# Designing a minibinder for a nuclear transport factor 2 family protein

The target is a nuclear transport factor 2 family protein from Paraburkholderia, possibly a single domain of it. All structures and binding effects here are model predictions, not experimental findings.

Target sequence: MTKTCIAGDGEAADMLALDAALTRLSADYWHDVDHHAGRNAHEYFVEEDSFYQIQDQIFAGREAIKQFYAWRAGRGERVARHCFVNARSVVAEDGTARMTSILLLYAADGRPILPTAAPIQIADVEDICVPVNGIWRYRSRRLTTLFAGGVPITLPS

Starting design: SRLLDLDNPESFPKYQALFNRVDDLVETGQLKVTQETMKRMQAARRFVERHFGGPDAAAGDADADAEEMDRAAHDIFTDDVLLPLARQ

Co-folded model of the target and the binder:
Amino acid sequence: MTKTCIAGDGEAADMLALDAALTRLSADYWHDVDHHAGRNAHEYFVEEDSFYQIQDQIFAGREAIKQFYAWRAGRGERVARHCFVNARSVVAEDGTARMTSILLLYAADGRPILPTAAPIQIADVEDICVPVNGIWRYRSRRLTTLFAGGVPITLPS
Amino acid sequence: SRLLDLDNPESFPKYQALFNRVDDLVETGQLKVTQETMKRMQAARRFVERHFGGPDAAAGDADADAEEMDRAAHDIFTDDVLLPLARQ
């Protein structure tokens, strides 16, 4: 019977390790956002010259990122799940890494179990990551929203 | 006619819906807001909830200066963000 174990070269193994590390970084980030209201999200970024960007809106630096997540504290009950797929990573010559993925954001107000609905956002995500003391952190996270679900804003009469 | 009226208790659910809509629009990149405007939204929400006695009204003492600042933030945020969005 056929069994083949083809040893990969060092570059292929390095790419798999990079993909796993950066995928885990993003999973941990979205876990904090989804389960802890993003209270530690800013700590996933480097201390200097970092930003989180959505379309043309930039939240520059850890304090701005912290405030971006903190302002939702008064919103009441909400369920959000940031699902991401199709992660792809490469390393640049300067040692930074770039990961791209697709974000599907499901969110609604209230307590579970909530009705199913379309994602409120589908976005391309570009992450620039740097190693800091052996730990990957974001230099930047850039979200480009491609689809947004939502009812047009209408005030109740 | 006024769309949001602090003297009308039926304005409370309208405020809540608009605050939540702003949060969603910012999160999805459909609305740009400055950090100052985001801070004003937090203060406006505190003011509205205390004014109508909502479920998230803070327990404990708020001094008169803090309440006056939250009211001012409510007025600015309503004029600059909530009413314009409602007219779109």

The 88-residue binder sits on the target mainly through two helices. Helix 1 runs past target R72, R75 and R78 and reaches the C-terminal loop around I153 and P156. Helix 2 rests on target F68 and W71. Each trial is compared with the working design, the best one so far.

## Trial 1: D23Q

Q: Binder D23, in helix 1, only grazes target W71, R72 and R75. What happens with a neutral glutamine?

A: The variant ranks far lower, with no reliable placement on the target. Losing a negative charge near arginines may be costly in this setting.

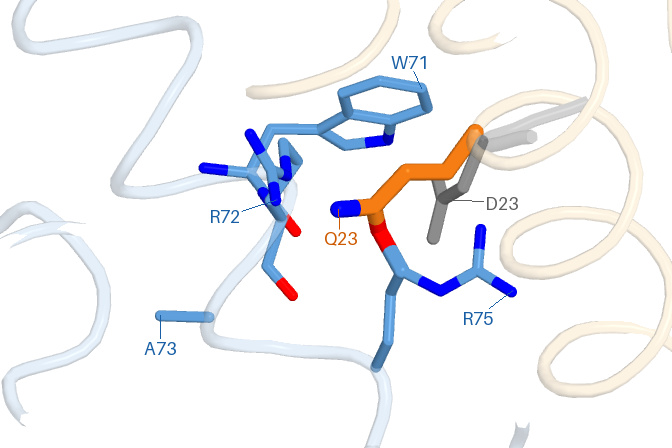
D23Q beside target W71, R72 and R75, with the old side chain gray, the new one orange and target residues blue. The close-ups each come from a single predicted structure, whose polar contacts are dashed; the text goes by what most predictions agree on, which may be fewer bonds.

## Trial 2: L3V/D23Q/M41H

Q: Binder L3, in a loop, has no lasting target contact, D23 skims target W71, R72 and R75, and M41 in helix 2 lies against W71. How do these changes fare together?

A: Predicted binding is greatly reduced, and the pose is uncertain. D23Q alone does the same, so this says little about the other changes.

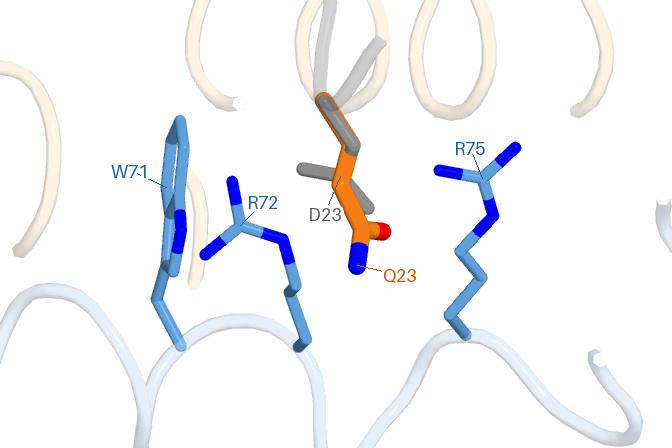
D23Q overlaid on the earlier pose, near target W71, R72 and R75.

## Trial 3: E27F/Q30V/Q35F

Q: Binder E27, in helix 1, forms a salt bridge with target R78 and contacts R72 and L105. Loop residue Q30 meets target A148, and Q35 in helix 2 meets A64. What if all become hydrophobic?

A: The design is predicted to bind worse. In a shifted pose, F27 meets target F68, W71 and R72, F35 adds target F59, and V30 hardly reaches A148. The new packing may not repay the lost salt bridge, though no change is isolated.

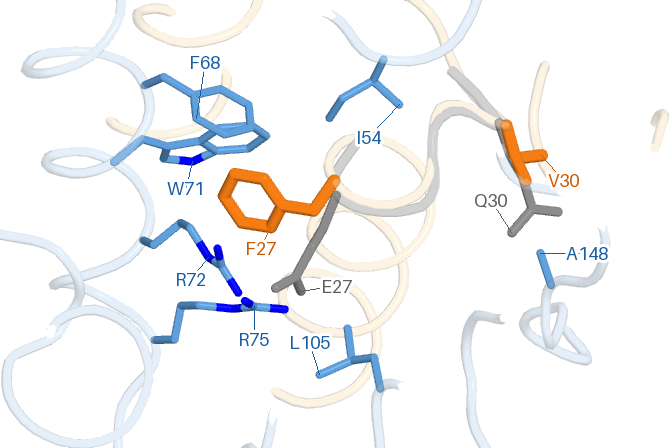
E27F and Q30V with target F68, W71, R72 and A148.

## Trial 4: D24E/E27D/M41F

Q: Binder D24, in helix 1, pairs with target R75 and R78, E27 pairs with R78, and M41 touches W71. What comes of swapping the acids and making position 41 aromatic?

A: This is expected to be a much weaker binder, and no dependable pose emerges. The swaps keep charge but alter reach, which could strain the salt bridges. M41F could equally be responsible.

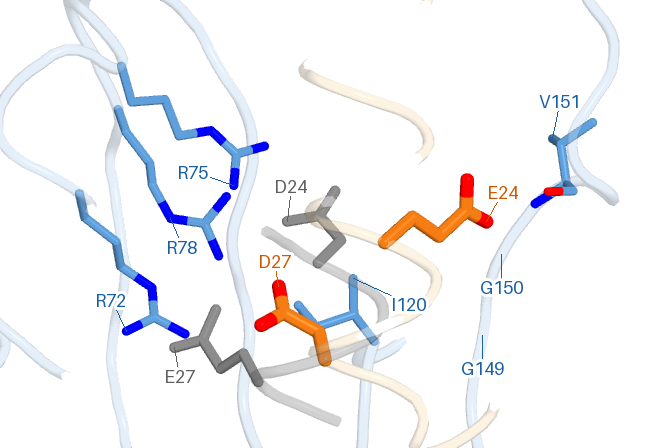
D24E and E27D overlaid on the earlier pose, near target R72, R75 and R78.

## Trial 5: M41F

Q: Binder M41 rests on target W71. How does phenylalanine do by itself?

A: It is predicted to be very harmful, leaving the placement unresolved. A rigid, nonpolar ring may fit poorly where methionine can flex. This change alone could account for trial 4.

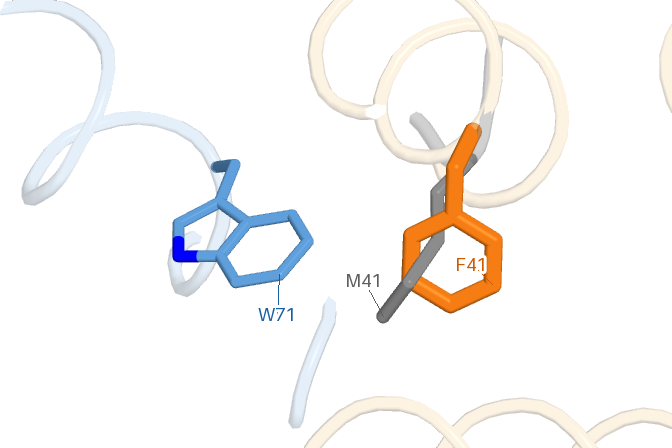
M41F overlaid on the earlier pose, beside target W71.

## Trial 6: K14R

Q: Binder K14, in helix 1, lies against target P156 and hydrogen-bonds to its backbone. What does arginine do here?

A: The variant ranks far lower and has no trustworthy pose. The charge is unchanged, so the broader tip of arginine may be the difficulty.

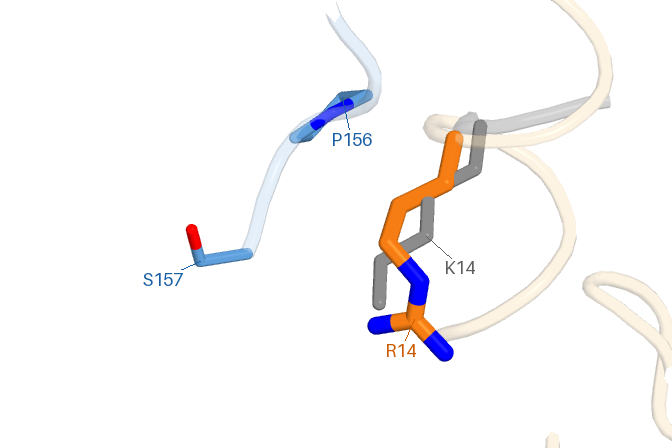
K14R overlaid on the earlier pose, near target P156 and S157.

## Trial 7: A86S

Q: Binder A86, in helix 4, just brushes target L155. What is the effect of adding a hydroxyl?

A: Predicted binding is sharply reduced, with no convincing pose. So faint a contact does not explain the result.

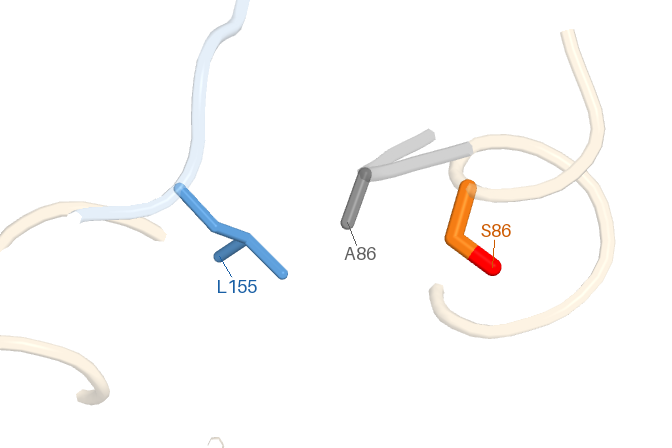
A86S overlaid on the earlier pose, beside target L155.

## Trial 8: N20Q

Q: Binder N20, in helix 1, touches target R75 and hydrogen-bonds to it through its own backbone. What if the side chain grows by one carbon?

A: The design is predicted to bind much worse, and its position is uncertain. Space beside R75 may be tight, but the contacts offer no clear cause.

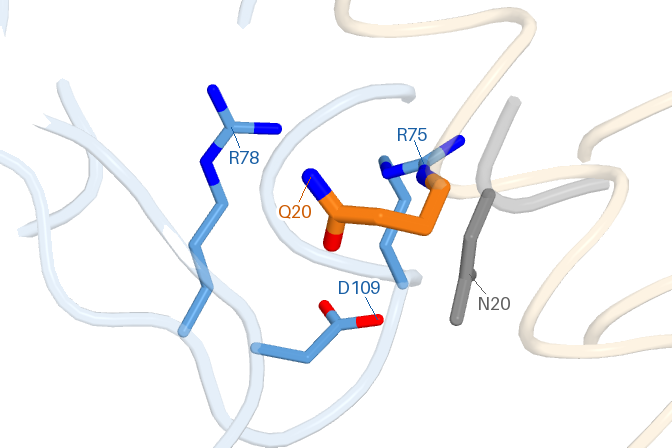
N20Q with target R75, R78 and D109.

## Trial 9: D23Q/T28I/H74F

Q: Binder D23 lightly touches target W71, R72 and R75. T28, in helix 1, makes a backbone hydrogen bond to target T145, while H74 in helix 4 has no persistent target contact. What does this combination do?

A: It ranks far higher and becomes the working design. The pose shifts, and Q23 settles against target W71 and R75, hydrogen-bonding to the R72 backbone. I28 keeps the T145 bond and adds packing on target I120, Q121, A148 and V151. Binder F74 stays off the interface.

Isoleucine plausibly anchors helix 1 on this largely nonpolar patch, letting glutamine fit as it does not in trial 1. The effects of T28I and H74F cannot be separated, however.

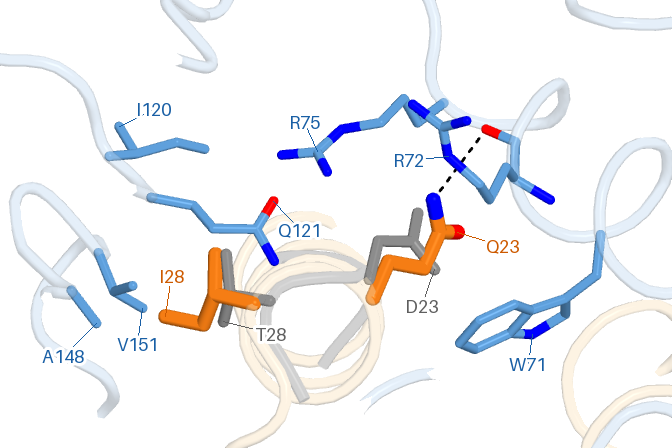
D23Q and T28I with target W71, R72, R75, I120, Q121, A148 and V151.

## Trial 10: L25V/M41F/A86F

Q: In the working design, binder L25 (helix 1) and A86 have no sustained target contact, and M41 meets target W71. How does this set perform?

A: A much weaker binder is expected, with no reliable pose. M41F is a suspect given trial 5, but the others may contribute.

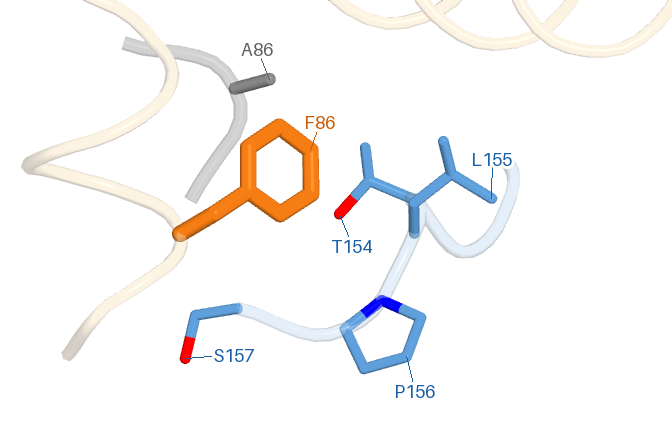
A86F overlaid on the earlier pose, near target L155 and P156.

## Trial 11: D24W

Q: Binder D24 forms salt bridges with target R75 and R78 and touches V151. What happens with tryptophan?

A: The change is predicted to be very harmful. W24 contacts target R78, A80, A107, I120 and V151 and hydrogen-bonds to D109. But the salt bridges vanish, the pose moves, and binder N20 loses its packing on R75. Charge pairing seems to matter more here than added surface.

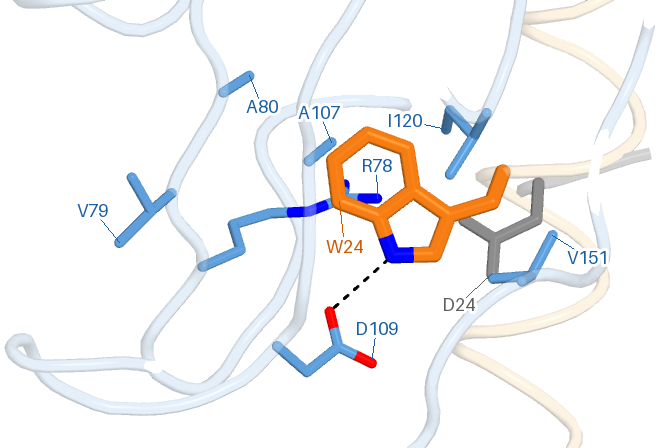
D24W with target R78, A80, A107, D109, I120 and V151.

## Trial 12: Q23D

Q: Binder Q23 lies against target W71 and R75 and bonds to the R72 backbone. What does restoring aspartate do?

A: The variant ranks far lower. D23 gains salt bridges to target R72 and R75 but loses the W71 packing and backbone bond. Binder I28 also leaves target A148, and E27 loses its backbone bond to target Q121, though such losses alone need not explain the drop. Set against trial 1, this suggests that the preferred residue at 23 depends on T28I, H74F or both.

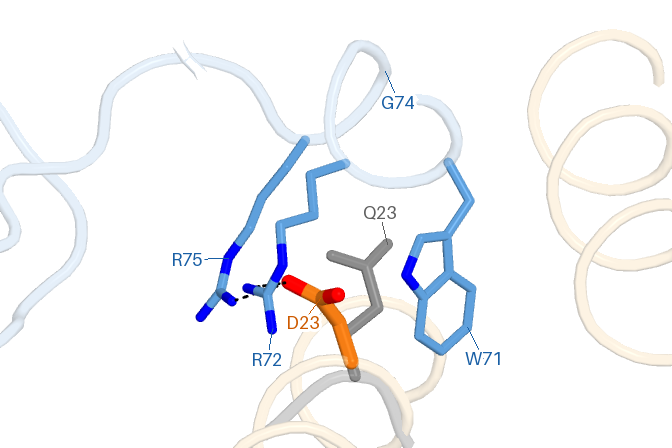
Q23D with target W71, R72, G74 and R75.

## Trial 13: E27R

Q: Binder E27 now pairs with target R72 and R78, touches L105 and makes a backbone bond to Q121. What follows from reversing its charge?

A: Predicted binding is greatly reduced, and no credible pose is found. Repulsion from the target arginines is the likely reason.

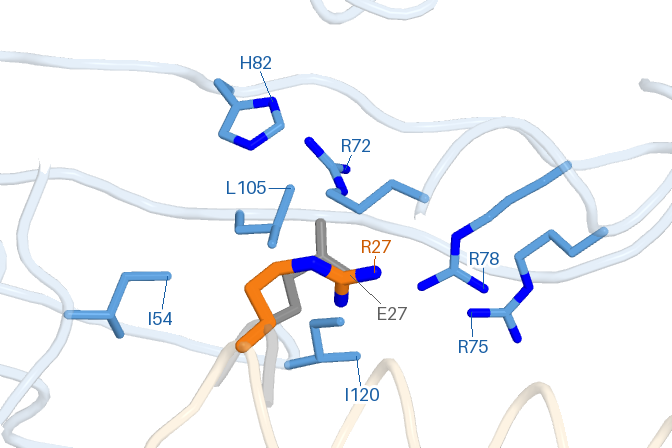
E27R overlaid on the earlier pose, near target R72, R75, R78 and L105.

## Trial 14: Q23W/D24I/M41I

Q: Binder Q23 contacts target W71, R72 and R75, D24 pairs with R75 and R78, and M41 touches W71. How do hydrophobic replacements fare?

A: The design is predicted to bind far worse. W23 keeps those neighbors without the hydrogen bond, I24 touches only target V151, and I41 stays on W71. Binder I28 loses target I120 and A148. The missing salt bridges echo trial 11, though any of the changes may contribute.

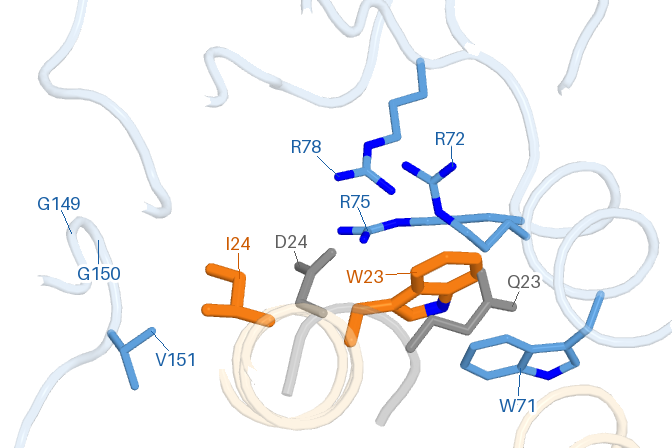
Q23W and D24I with target W71, R72, R75, R78 and V151.

## Trial 15: M41H

Q: Binder M41 still leans on target W71. What does histidine do as a single change?

A: Predicted binding is improved, and the change is kept. H41 both packs against W71 and hydrogen-bonds to it. Binder N20 gains a bond to target D109 and L3 reaches target L155. Q23 trades its bond to the R72 backbone for one to target G74, while the E27 bond to Q121 and I28 contact with A148 are lost.

A smaller, polar ring may offer what phenylalanine cannot. It does not rescue trial 2, so the rest of the design probably matters.

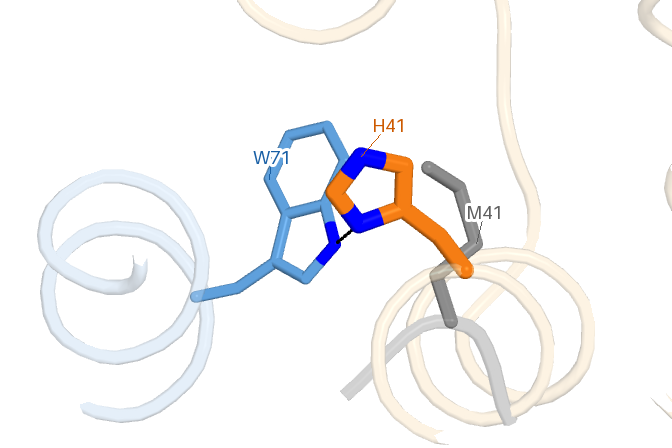
M41H beside target W71.

## What this target wants from a binder

The best design overall carries D23Q/T28I/M41H/H74F. It ranks far higher than the start, and its interface is predicted with confidence.

Final design: SRLLDLDNPESFPKYQALFNRVQDLVEIGQLKVTQETMKRHQAARRFVERHFGGPDAAAGDADADAEEMDRAAFDIFTDDVLLPLARQ

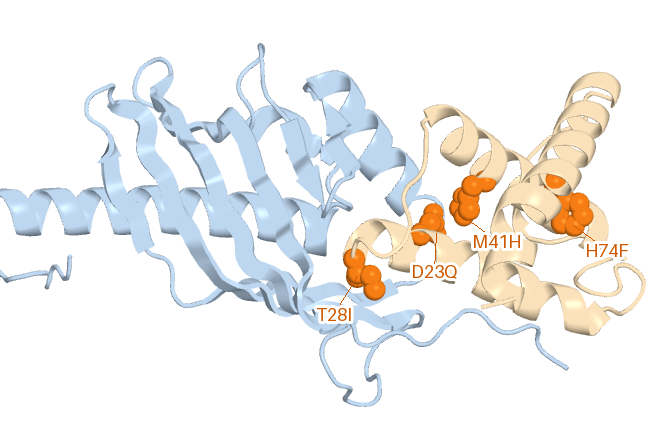
The final complex, with the target pale blue, the binder pale orange and side chains that differ from the start as orange spheres.

The predictions favor acids at binder positions 24 and 27, facing target R72, R75 and R78. They favor glutamine at 23 when accompanied by I28 and F74, with the isoleucine covering target I120 and Q121. Around target W71, binder V26, M38 and Q42 supply packing, and histidine is preferred at 41, where it adds a hydrogen bond. Binder K14, L18 and R21 hold the target's C-terminal loop.

The predictions disfavor replacing either acid with a hydrophobic residue, placing a positive charge at 27, or using phenylalanine at 41. Even the mild changes K14R, N20Q and A86S are predicted to harm the starting design. Extra contacts alone do not ensure better predicted binding, and each change is best judged in the design that will carry it.